The target is a DUF1893 domain-containing protein from a Chloroflexota bacterium.

Target sequence: MTDLEIAKQKLNSDSLAFVIVNAGAILCAGTREGIGELIETIDALGDTLHGAALADKIVGKAVAMVARAAHIRAVYSPMMSQAACDALVVAHIPFEYDHLVPLVLNKRNDGPCPMERLTLPIDEPAQATAALREFVKARATQPLRTG

Starting minibinder: NPSARRTYSLEELVELFISRFRSFVEGLGDPDLSDEERAVLVRHGRESFPQYVEWILEAAEEERAAQ

Predicted starting complex, target first:
Amino acid sequence: MTDLEIAKQKLNSDSLAFVIVNAGAILCAGTREGIGELIETIDALGDTLHGAALADKIVGKAVAMVARAAHIRAVYSPMMSQAACDALVVAHIPFEYDHLVPLVLNKRNDGPCPMERLTLPIDEPAQATAALREFVKARATQPLRTG
Amino acid sequence: NPSARRTYSLEELVELFISRFRSFVEGLGDPDLSDEERAVLVRHGRESFPQYVEWILEAAEEERAAQ
């Protein structure tokens, strides 16, 4: 089995948000939705991710750009956006999906989710990753209770 | 580093700019965004969207010169 096939199988068999596989071994898996845990994992593992395969429950442009910055070799998702595919094609990263959508939608299904909106205009993976870190930080600094 | 700029024709760059900018502006009113999250979107949009204008003008000049 390829690293991507291992990652896909693990993602689909467990309640996981993402799985990263390299050299036939699961390097890590995350359970929290949103891009924050993926970014933390990439920061923690650094160069050990170069050439790894990523399976993620929802791959929009945000995840695609982070994967490019981390030098991920292949990507799978049950749901992938066209914007993510375009970003992966530019980087020559092979990918696989079950369902293709134009854009990852917000909770209301009335427009792109905030991470799609944030990363859509950004062409450089390092810039996109930095913008996503700012976004995650902004969300983490929200008042826990305002009333 | 790979870049989307050289991947797209003039027509494609214009279509990408229009669709992405319209969607971005419409999304600034998303009630699920905090003020801090919205400020991050605005800041990065201000940095990124002018680049599309430069790409489009460059592509248009290249097409004219090739005729």

All structures and binding outcomes described here are computed, not measured.

What happens with methionine in place of the binder's Leu33 and serine in place of Glu37? Leu33, in a loop, rests on the target's Pro114 and Phe135, while Glu37, in helix 2, lies against target Phe135, Ala138 and Arg139.

Prediction: The swaps greatly destabilize the complex. Met33 finds no lasting partner, and Ser37 reaches only target Phe135. Thinner packing around that ring probably contributes, though either swap could be responsible.

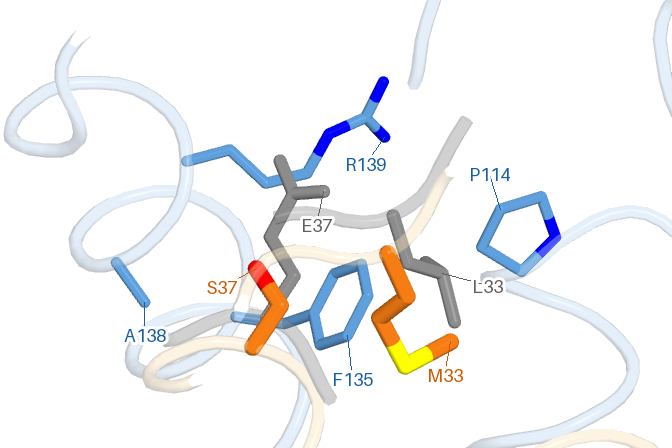
Met33 and Ser37 near target Pro114, Phe135 and Arg139, with old side chains gray, new ones orange and target residues blue. In every panel, a dashed line is a polar contact in that particular model; the description keeps to bonds found in a majority of the models.

How does the binder fare with tyrosine in place of Ser23 and arginine in place of Asp30? Ser23, in helix 1, makes a backbone hydrogen bond with target Arg117, and loop residue Asp30 grazes target Asn106.

Prediction: This variant is far inferior by the score and cannot be placed reliably on the target. A bulky ring may crowd the interface, or the added positive charge may be unwelcome among the target's arginines.

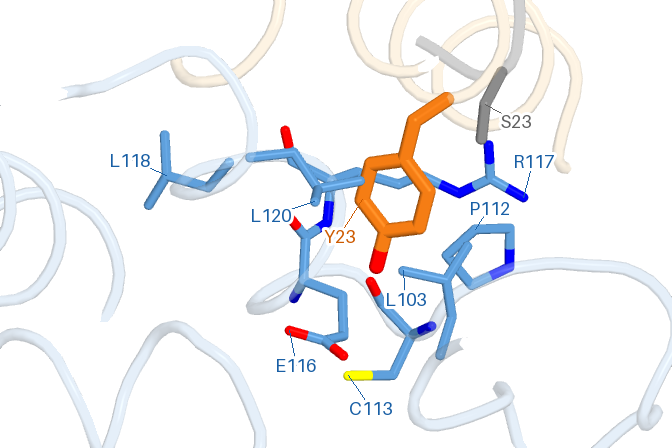
Tyrosine in place of Ser23, overlaid on the earlier pose near target Leu103, Pro112 and Arg117.

What follows from tryptophan in place of Tyr8, methionine in place of Ser23 and isoleucine in place of Tyr52? Tyr8, in the opening loop, brushes target Asp86, Ser23 bonds to target Arg117, and Tyr52, in helix 2, covers target Pro121.

Prediction: The complex is strongly destabilized. Met23 trades the hydrogen bond for packing against target Leu103 and Pro112, Ile52 keeps the proline contact, and Trp8 holds nothing steadily. The binder's Pro2 and Ala4 also let go, so the new packing may not repay the losses.

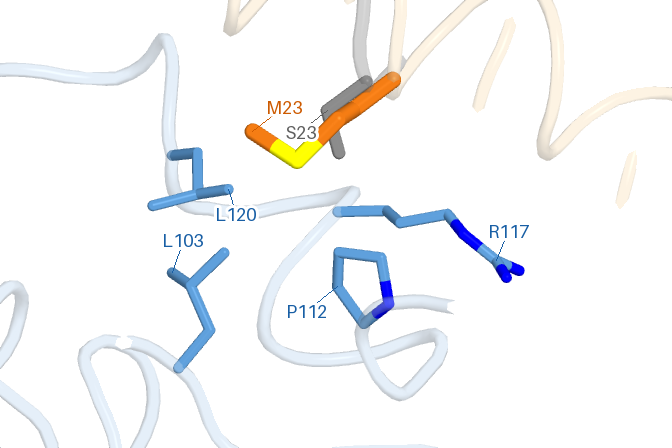
Methionine in place of Ser23, with target Leu103, Pro112 and Arg117.

What about leucine in place of Ala4 and tyrosine in place of Leu33? Both sit in loops, Ala4 making a backbone hydrogen bond with target Asp123, and Leu33 touching target Pro114 and Phe135.

Prediction: The pair stabilizes the complex, and this variant replaces the starting design as the incumbent. Leu4 keeps the backbone bond and adds packing on the same aspartate. Tyr33 lies against target Pro114 and Arg117 and hydrogen-bonds to the arginine, which also gains a salt bridge from binder Asp30. Both larger side chains plausibly help, but their shares cannot be separated.

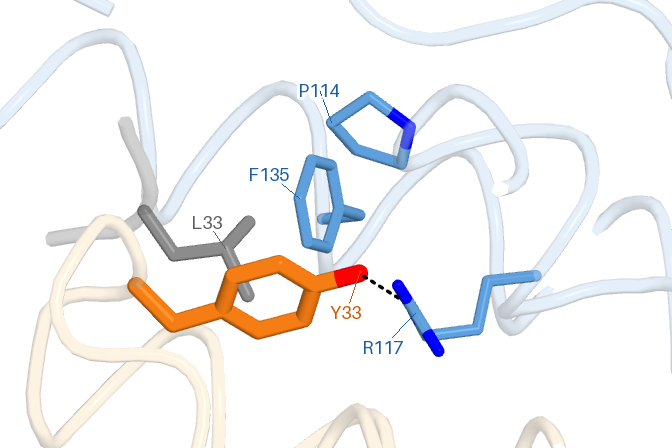
Tyrosine in place of Leu33, with target Pro114, Arg117 and Phe135.

What comes of phenylalanine in place of Leu16 and proline in place of Glu37? Leu16, in helix 1, only skims target Asp86. Glu37 lies on target Phe135 and Ala138 and forms a salt bridge with target Arg139.

Prediction: By the score, the variant is much inferior to the incumbent. No dependable binding arrangement emerges. Proline cannot make the salt bridge and may distort helix 2, although the larger ring at position 16 could also interfere.

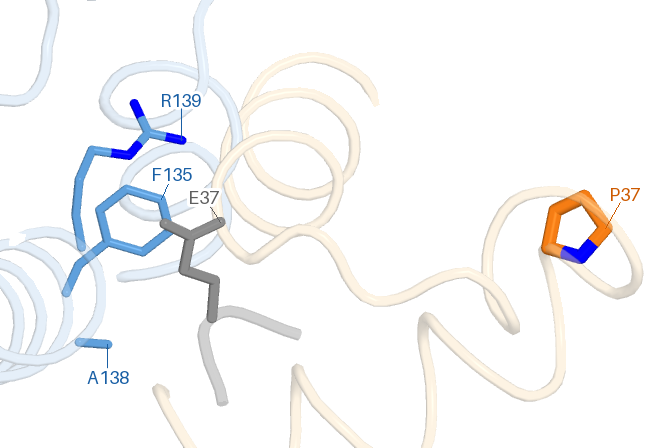
Proline in place of Glu37, overlaid on the earlier pose beside target Phe135, Ala138 and Arg139.

How does helix 1 respond to aspartate in place of Ser23 and proline in place of Glu26? Ser23 hydrogen-bonds to target Arg117, which Glu26 just reaches.

Prediction: These swaps destabilize the complex severely. Asp23 forms a salt bridge with that arginine, but Pro26 has no steady partner, the binder shifts, and its Pro2 and Leu4 lose contacts. Proline lacks the backbone hydrogen that a helix relies on, which may outweigh the new charge pair.

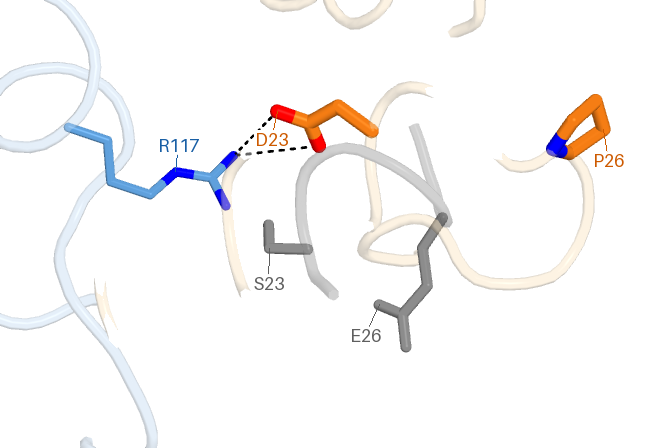
Aspartate in place of Ser23 and proline in place of Glu26, with the binders superimposed near target Arg117.

What if helix 2 carries serine in place of His44, alanine in place of Ser48 and glutamate in place of Tyr52? His44 nestles against target Ile122, Ala131 and Glu134, hydrogen-bonding to the last. Ser48 and Tyr52 touch target Pro121, and Ser48 also bonds to target Gln127.

Prediction: The result is far inferior by the score, with the binder's position left uncertain. Removing two rings and a hydroxyl together probably strips too much packing and hydrogen bonding from this face.

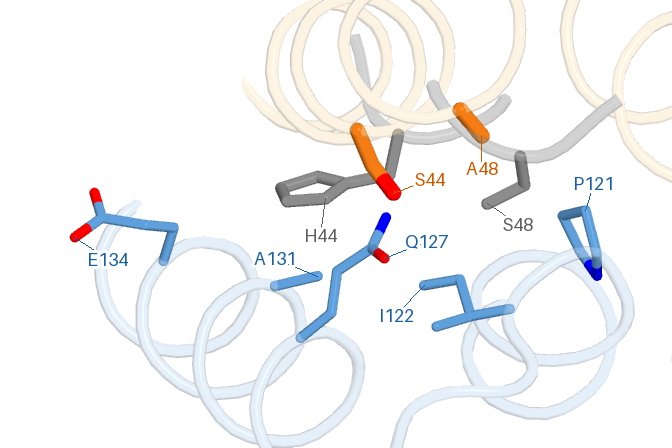
Serine in place of His44 and alanine in place of Ser48, with target Pro121, Gln127 and Glu134.

What is the effect of lysine in place of Arg20? This helix 1 arginine leans on target Leu120 and hydrogen-bonds to its backbone, close to the like charge of target Lys61.

Prediction: The swap destabilizes the complex. Lys20 keeps the same contacts and the same charge conflict, so the local picture does not explain the result. Farther away, the binder's Pro2 and Leu4 lose part of their hold.

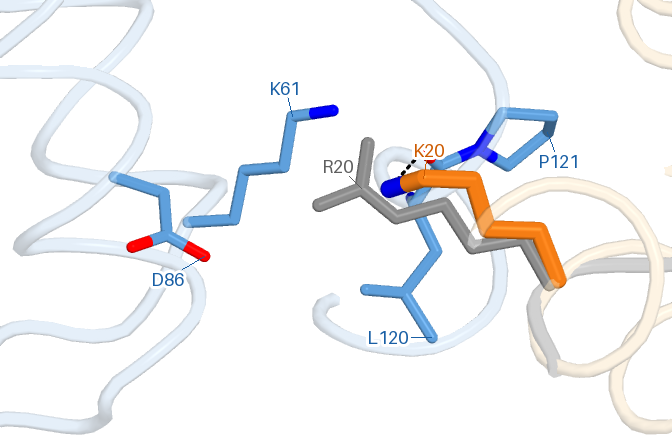
Lysine in place of Arg20, with target Lys61 and Leu120.

How does phenylalanine do in place of Leu41? The leucine sits in helix 2, against target Arg117 and Leu118.

Prediction: Superior by the score, this variant becomes the incumbent. Phe41 meets the same partners, and its broad ring probably fills the space beside them more fully. The binder's Tyr33 also exchanges its bond to target Arg117 for bonds to the backbone of target Pro114 and Leu118.

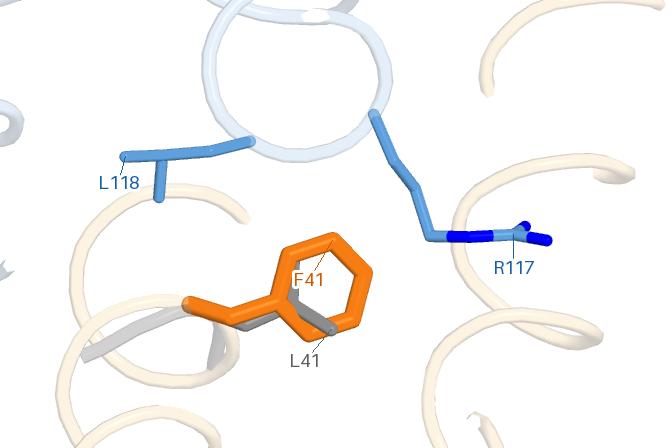
Phenylalanine in place of Leu41, with target Arg117 and Leu118.

What happens with serine in place of Asn1, histidine in place of Arg20 and alanine in place of Gly27? Asn1, at the binder's tip, has no regular partner. Arg20 touches target Leu120 near target Lys61, and Gly27, in helix 1, grazes target Arg117.

Prediction: Together they stabilize the complex, and all three are carried forward. Ser1 hydrogen-bonds to target Glu124, while binder Ser3 gains a bond to target Asp123 and Leu4 settles on target Asp86 and Val90. His20 keeps the leucine packing without the charge conflict, and Ala27 still hardly touches the target. Better anchoring, less repulsion and a steadier helix are all possible causes.

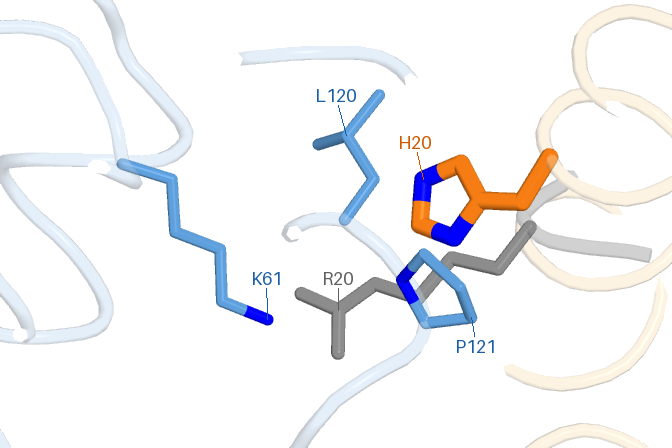
Histidine in place of Arg20, with target Lys61, Leu120 and Pro121.

What results from phenylalanine in place of Ser3, serine in place of Thr7 and lysine in place of Glu37? In the opening loop, Ser3 bonds to target Asp123 and Thr7 brushes target Val90, while Glu37 pairs with target Arg139.

Prediction: The complex is greatly destabilized, and its geometry is unreliable. Lysine would set a positive charge beside the arginine, and phenylalanine cannot replace serine's hydroxyl. Either could account for the loss.

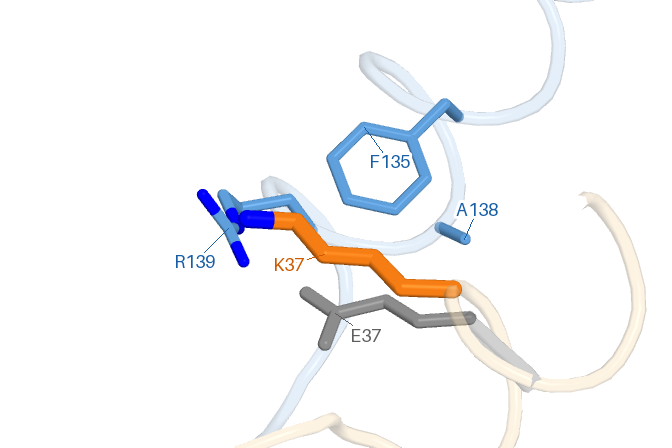
Lysine in place of Glu37, overlaid on the earlier pose beside target Phe135, Ala138 and Arg139.

What about arginine in place of Phe24, isoleucine in place of Val53 and tyrosine in place of Trp55? Phe24 in helix 1 and Val53 in helix 2 make no lasting target contact, whereas Trp55 rests on target Asp123.

Prediction: This combination is far inferior by the score and yields no trustworthy placement. If Phe24 helps hold the binder's helices together, a charge there could upset the fold. The smaller ring at position 55 may also cost packing.

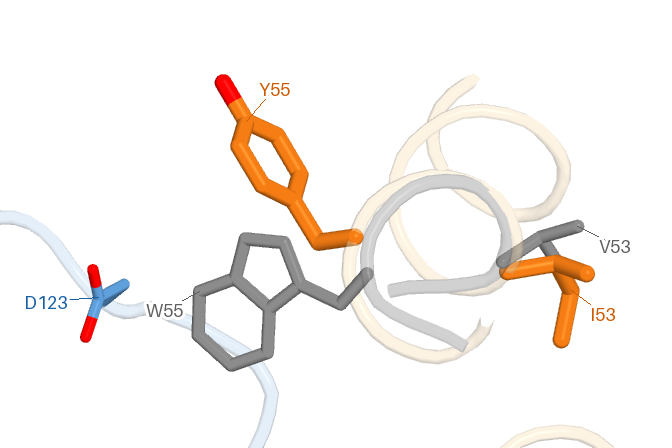
Tyrosine in place of Trp55 and isoleucine in place of Val53, overlaid on the earlier pose near target Asp123.

How does the complex respond to isoleucine in place of Glu37 alone? The glutamate spans target Phe135, Ala138 and Arg139, forming a salt bridge with the arginine.

Prediction: The variant is inferior by the score. Ile37 touches the same residues but cannot make the salt bridge, and binder Tyr33 loses target Phe135. This suggests that the negative charge supplies something packing cannot.

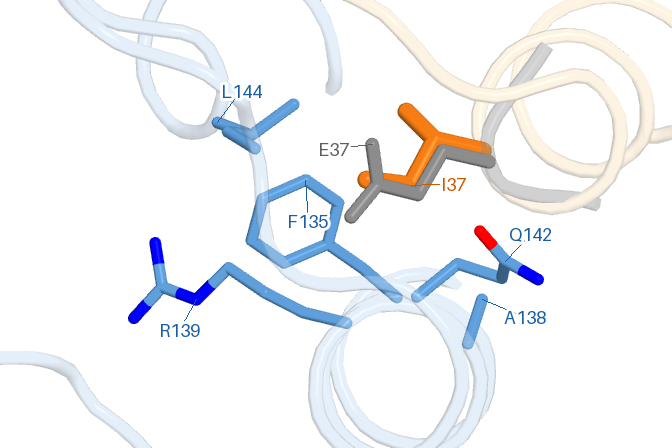
Isoleucine in place of Glu37, with target Phe135, Ala138 and Arg139.

What follows from phenylalanine in place of Glu26, lysine in place of Val40 and alanine in place of Arg43? Glu26 now forms a salt bridge with target Arg117. In helix 2, Val40 fits against target Leu118, Glu134 and Phe135, and Arg43 pairs with that glutamate.

Prediction: The swaps heavily destabilize the complex, leaving no well-defined binding mode. They remove the charges behind both salt bridges and put a new charge at a largely nonpolar patch, any of which could be costly.

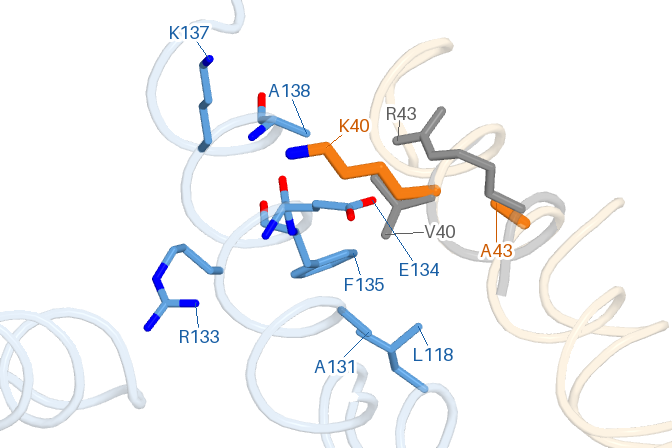
Lysine in place of Val40 and alanine in place of Arg43, overlaid on the earlier pose near target Leu118, Glu134 and Phe135.

What if the binder has arginine in place of Pro2, valine in place of Ala27 and histidine in place of Tyr33? Pro2 sits on target Val90 and Ala91, with a backbone bond to target Arg68. Ala27 skims target Arg117, and Tyr33 covers target Pro114 and Phe135.

Prediction: By the score, this is much inferior to the incumbent. Arg2 keeps proline's contacts and adds a bond to the backbone of target Ala91, and Val27 presses on target Arg117. However, His33 misses target Phe135 and binder Ser1 loses its hydrogen bond, losses that may outweigh the additions.

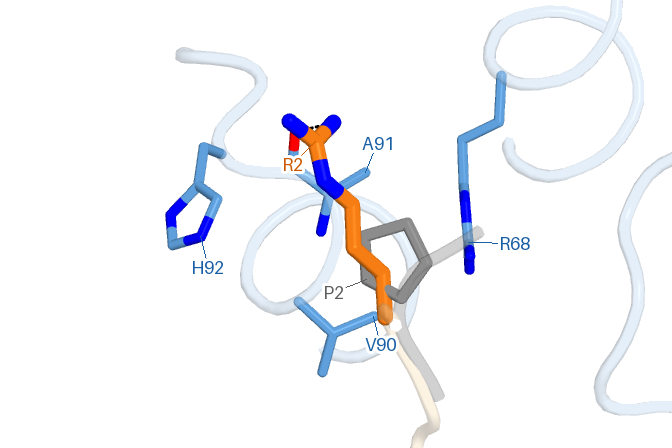
Arginine in place of Pro2, with target Arg68, Val90 and Ala91.

What does proline do in place of Ser3, the loop residue that hydrogen-bonds to target Asp123?

Prediction: It destabilizes the complex. Pro3 scarcely reaches the aspartate, and the binder's Ser1 and Pro2 lose their bonds to target Glu124 and Arg68. Proline cannot donate a hydrogen bond, and its rigidity probably pulls its neighbors out of position.

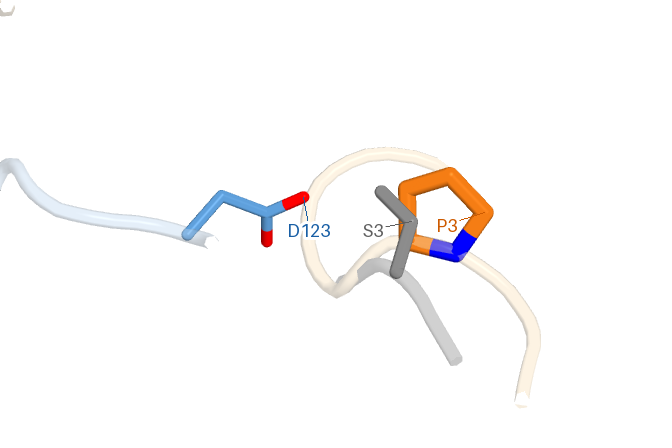
Proline in place of Ser3, with target Asp123.

What is the effect of threonine in place of Val14, a helix 1 residue with no regular target partner?

Prediction: The variant is about level by the score, and the incumbent stays. Thr14 likewise makes no steady contact, and its similar shape probably explains the tolerance. Binder Pro31 loses a backbone bond to target Arg145 at no evident cost.

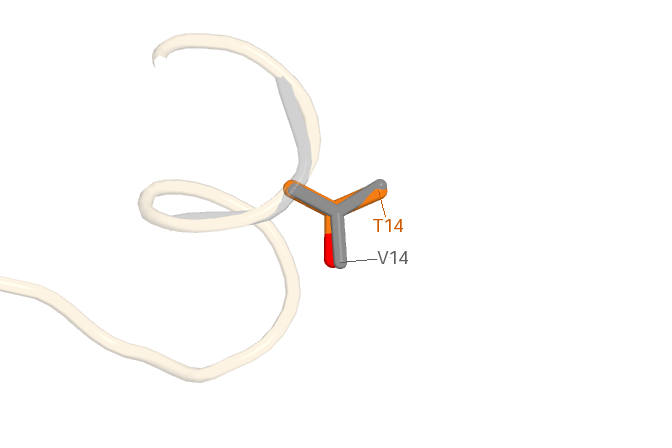
Threonine in place of Val14, with no target residue near enough to draw.

How does glutamine fare in place of Tyr52, whose ring lies on target Pro121?

Prediction: Stability is essentially unchanged, and the incumbent keeps its tyrosine. Gln52 still rests on the proline and adds a hydrogen bond to its backbone, perhaps making up for the missing ring.

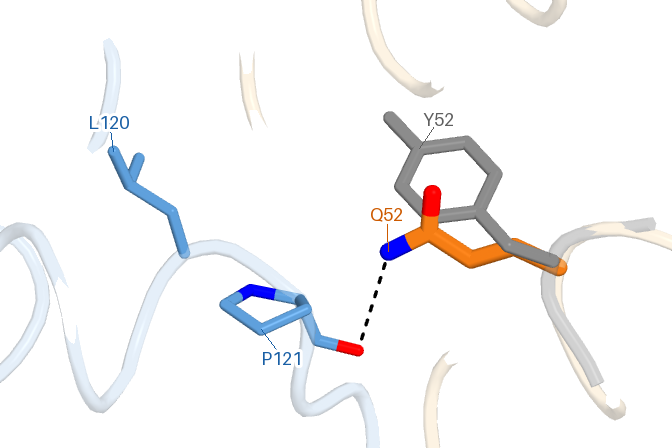
Glutamine in place of Tyr52, with target Leu120 and Pro121.

What comes of alanine in place of Glu37, which packs along target Phe135 and Ala138 and pairs with target Arg139?

Prediction: This single swap greatly destabilizes the complex. The binder sits differently, with the backbone of Ala37 bonding to that of target Asn109. Isoleucine preserves the packing here and costs less, which suggests that glutamate's reach and charge both matter.

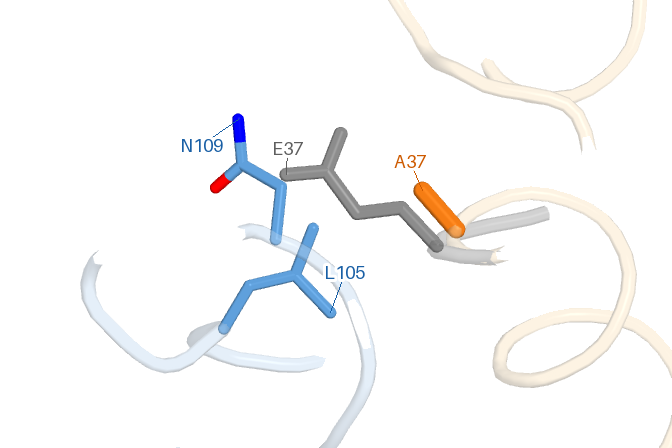
Alanine in place of Glu37, with the binders superimposed near target Leu105 and Asn109.

The best design overall carries Ser1, Leu4, His20, Ala27, Tyr33 and Phe41. It is far superior to the start by the score, and its interface is predicted with confidence.

Final sequence: SPSLRRTYSLEELVELFISHFRSFVEALGDPDYSDEERAVFVRHGRESFPQYVEWILEAAEEERAAQ

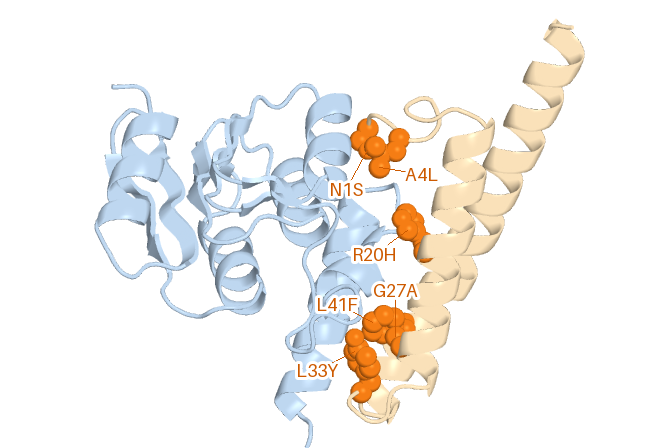
The final complex, with the target pale blue, the binder pale orange and side chains that differ from the start as orange spheres.

The predictions favor a binder that covers the target's nonpolar Pro114, Leu118 and Phe135 and pairs with the charges around them. The clearest preference is glutamate at binder position 37, which offers both packing and a salt bridge to target Arg139. Phenylalanine is preferred to leucine at position 41, and hydrogen-bonding serine to proline at position 3.

Evidence from combined swaps is less certain. It favors tyrosine at binder position 33, a compact nonpolar residue at 40, serine at 23, histidine at 20 near target Lys61, and Arg43 and His44 facing target Glu134. It also supports an opening loop anchored by Ser1, Pro2 and Leu4. There is some freedom elsewhere, since position 14 accepts threonine and position 52 accepts glutamine.

The predictions argue against shortening Glu37 or removing its charge, and against lysine at position 20. Variants with proline in a helix, or with new positive charges at binder positions 24, 30, 37 or 40, also fare poorly, though each carries other swaps too. A new contact seems worth having mainly when the rest of the interface, especially the opening loop, keeps its hold.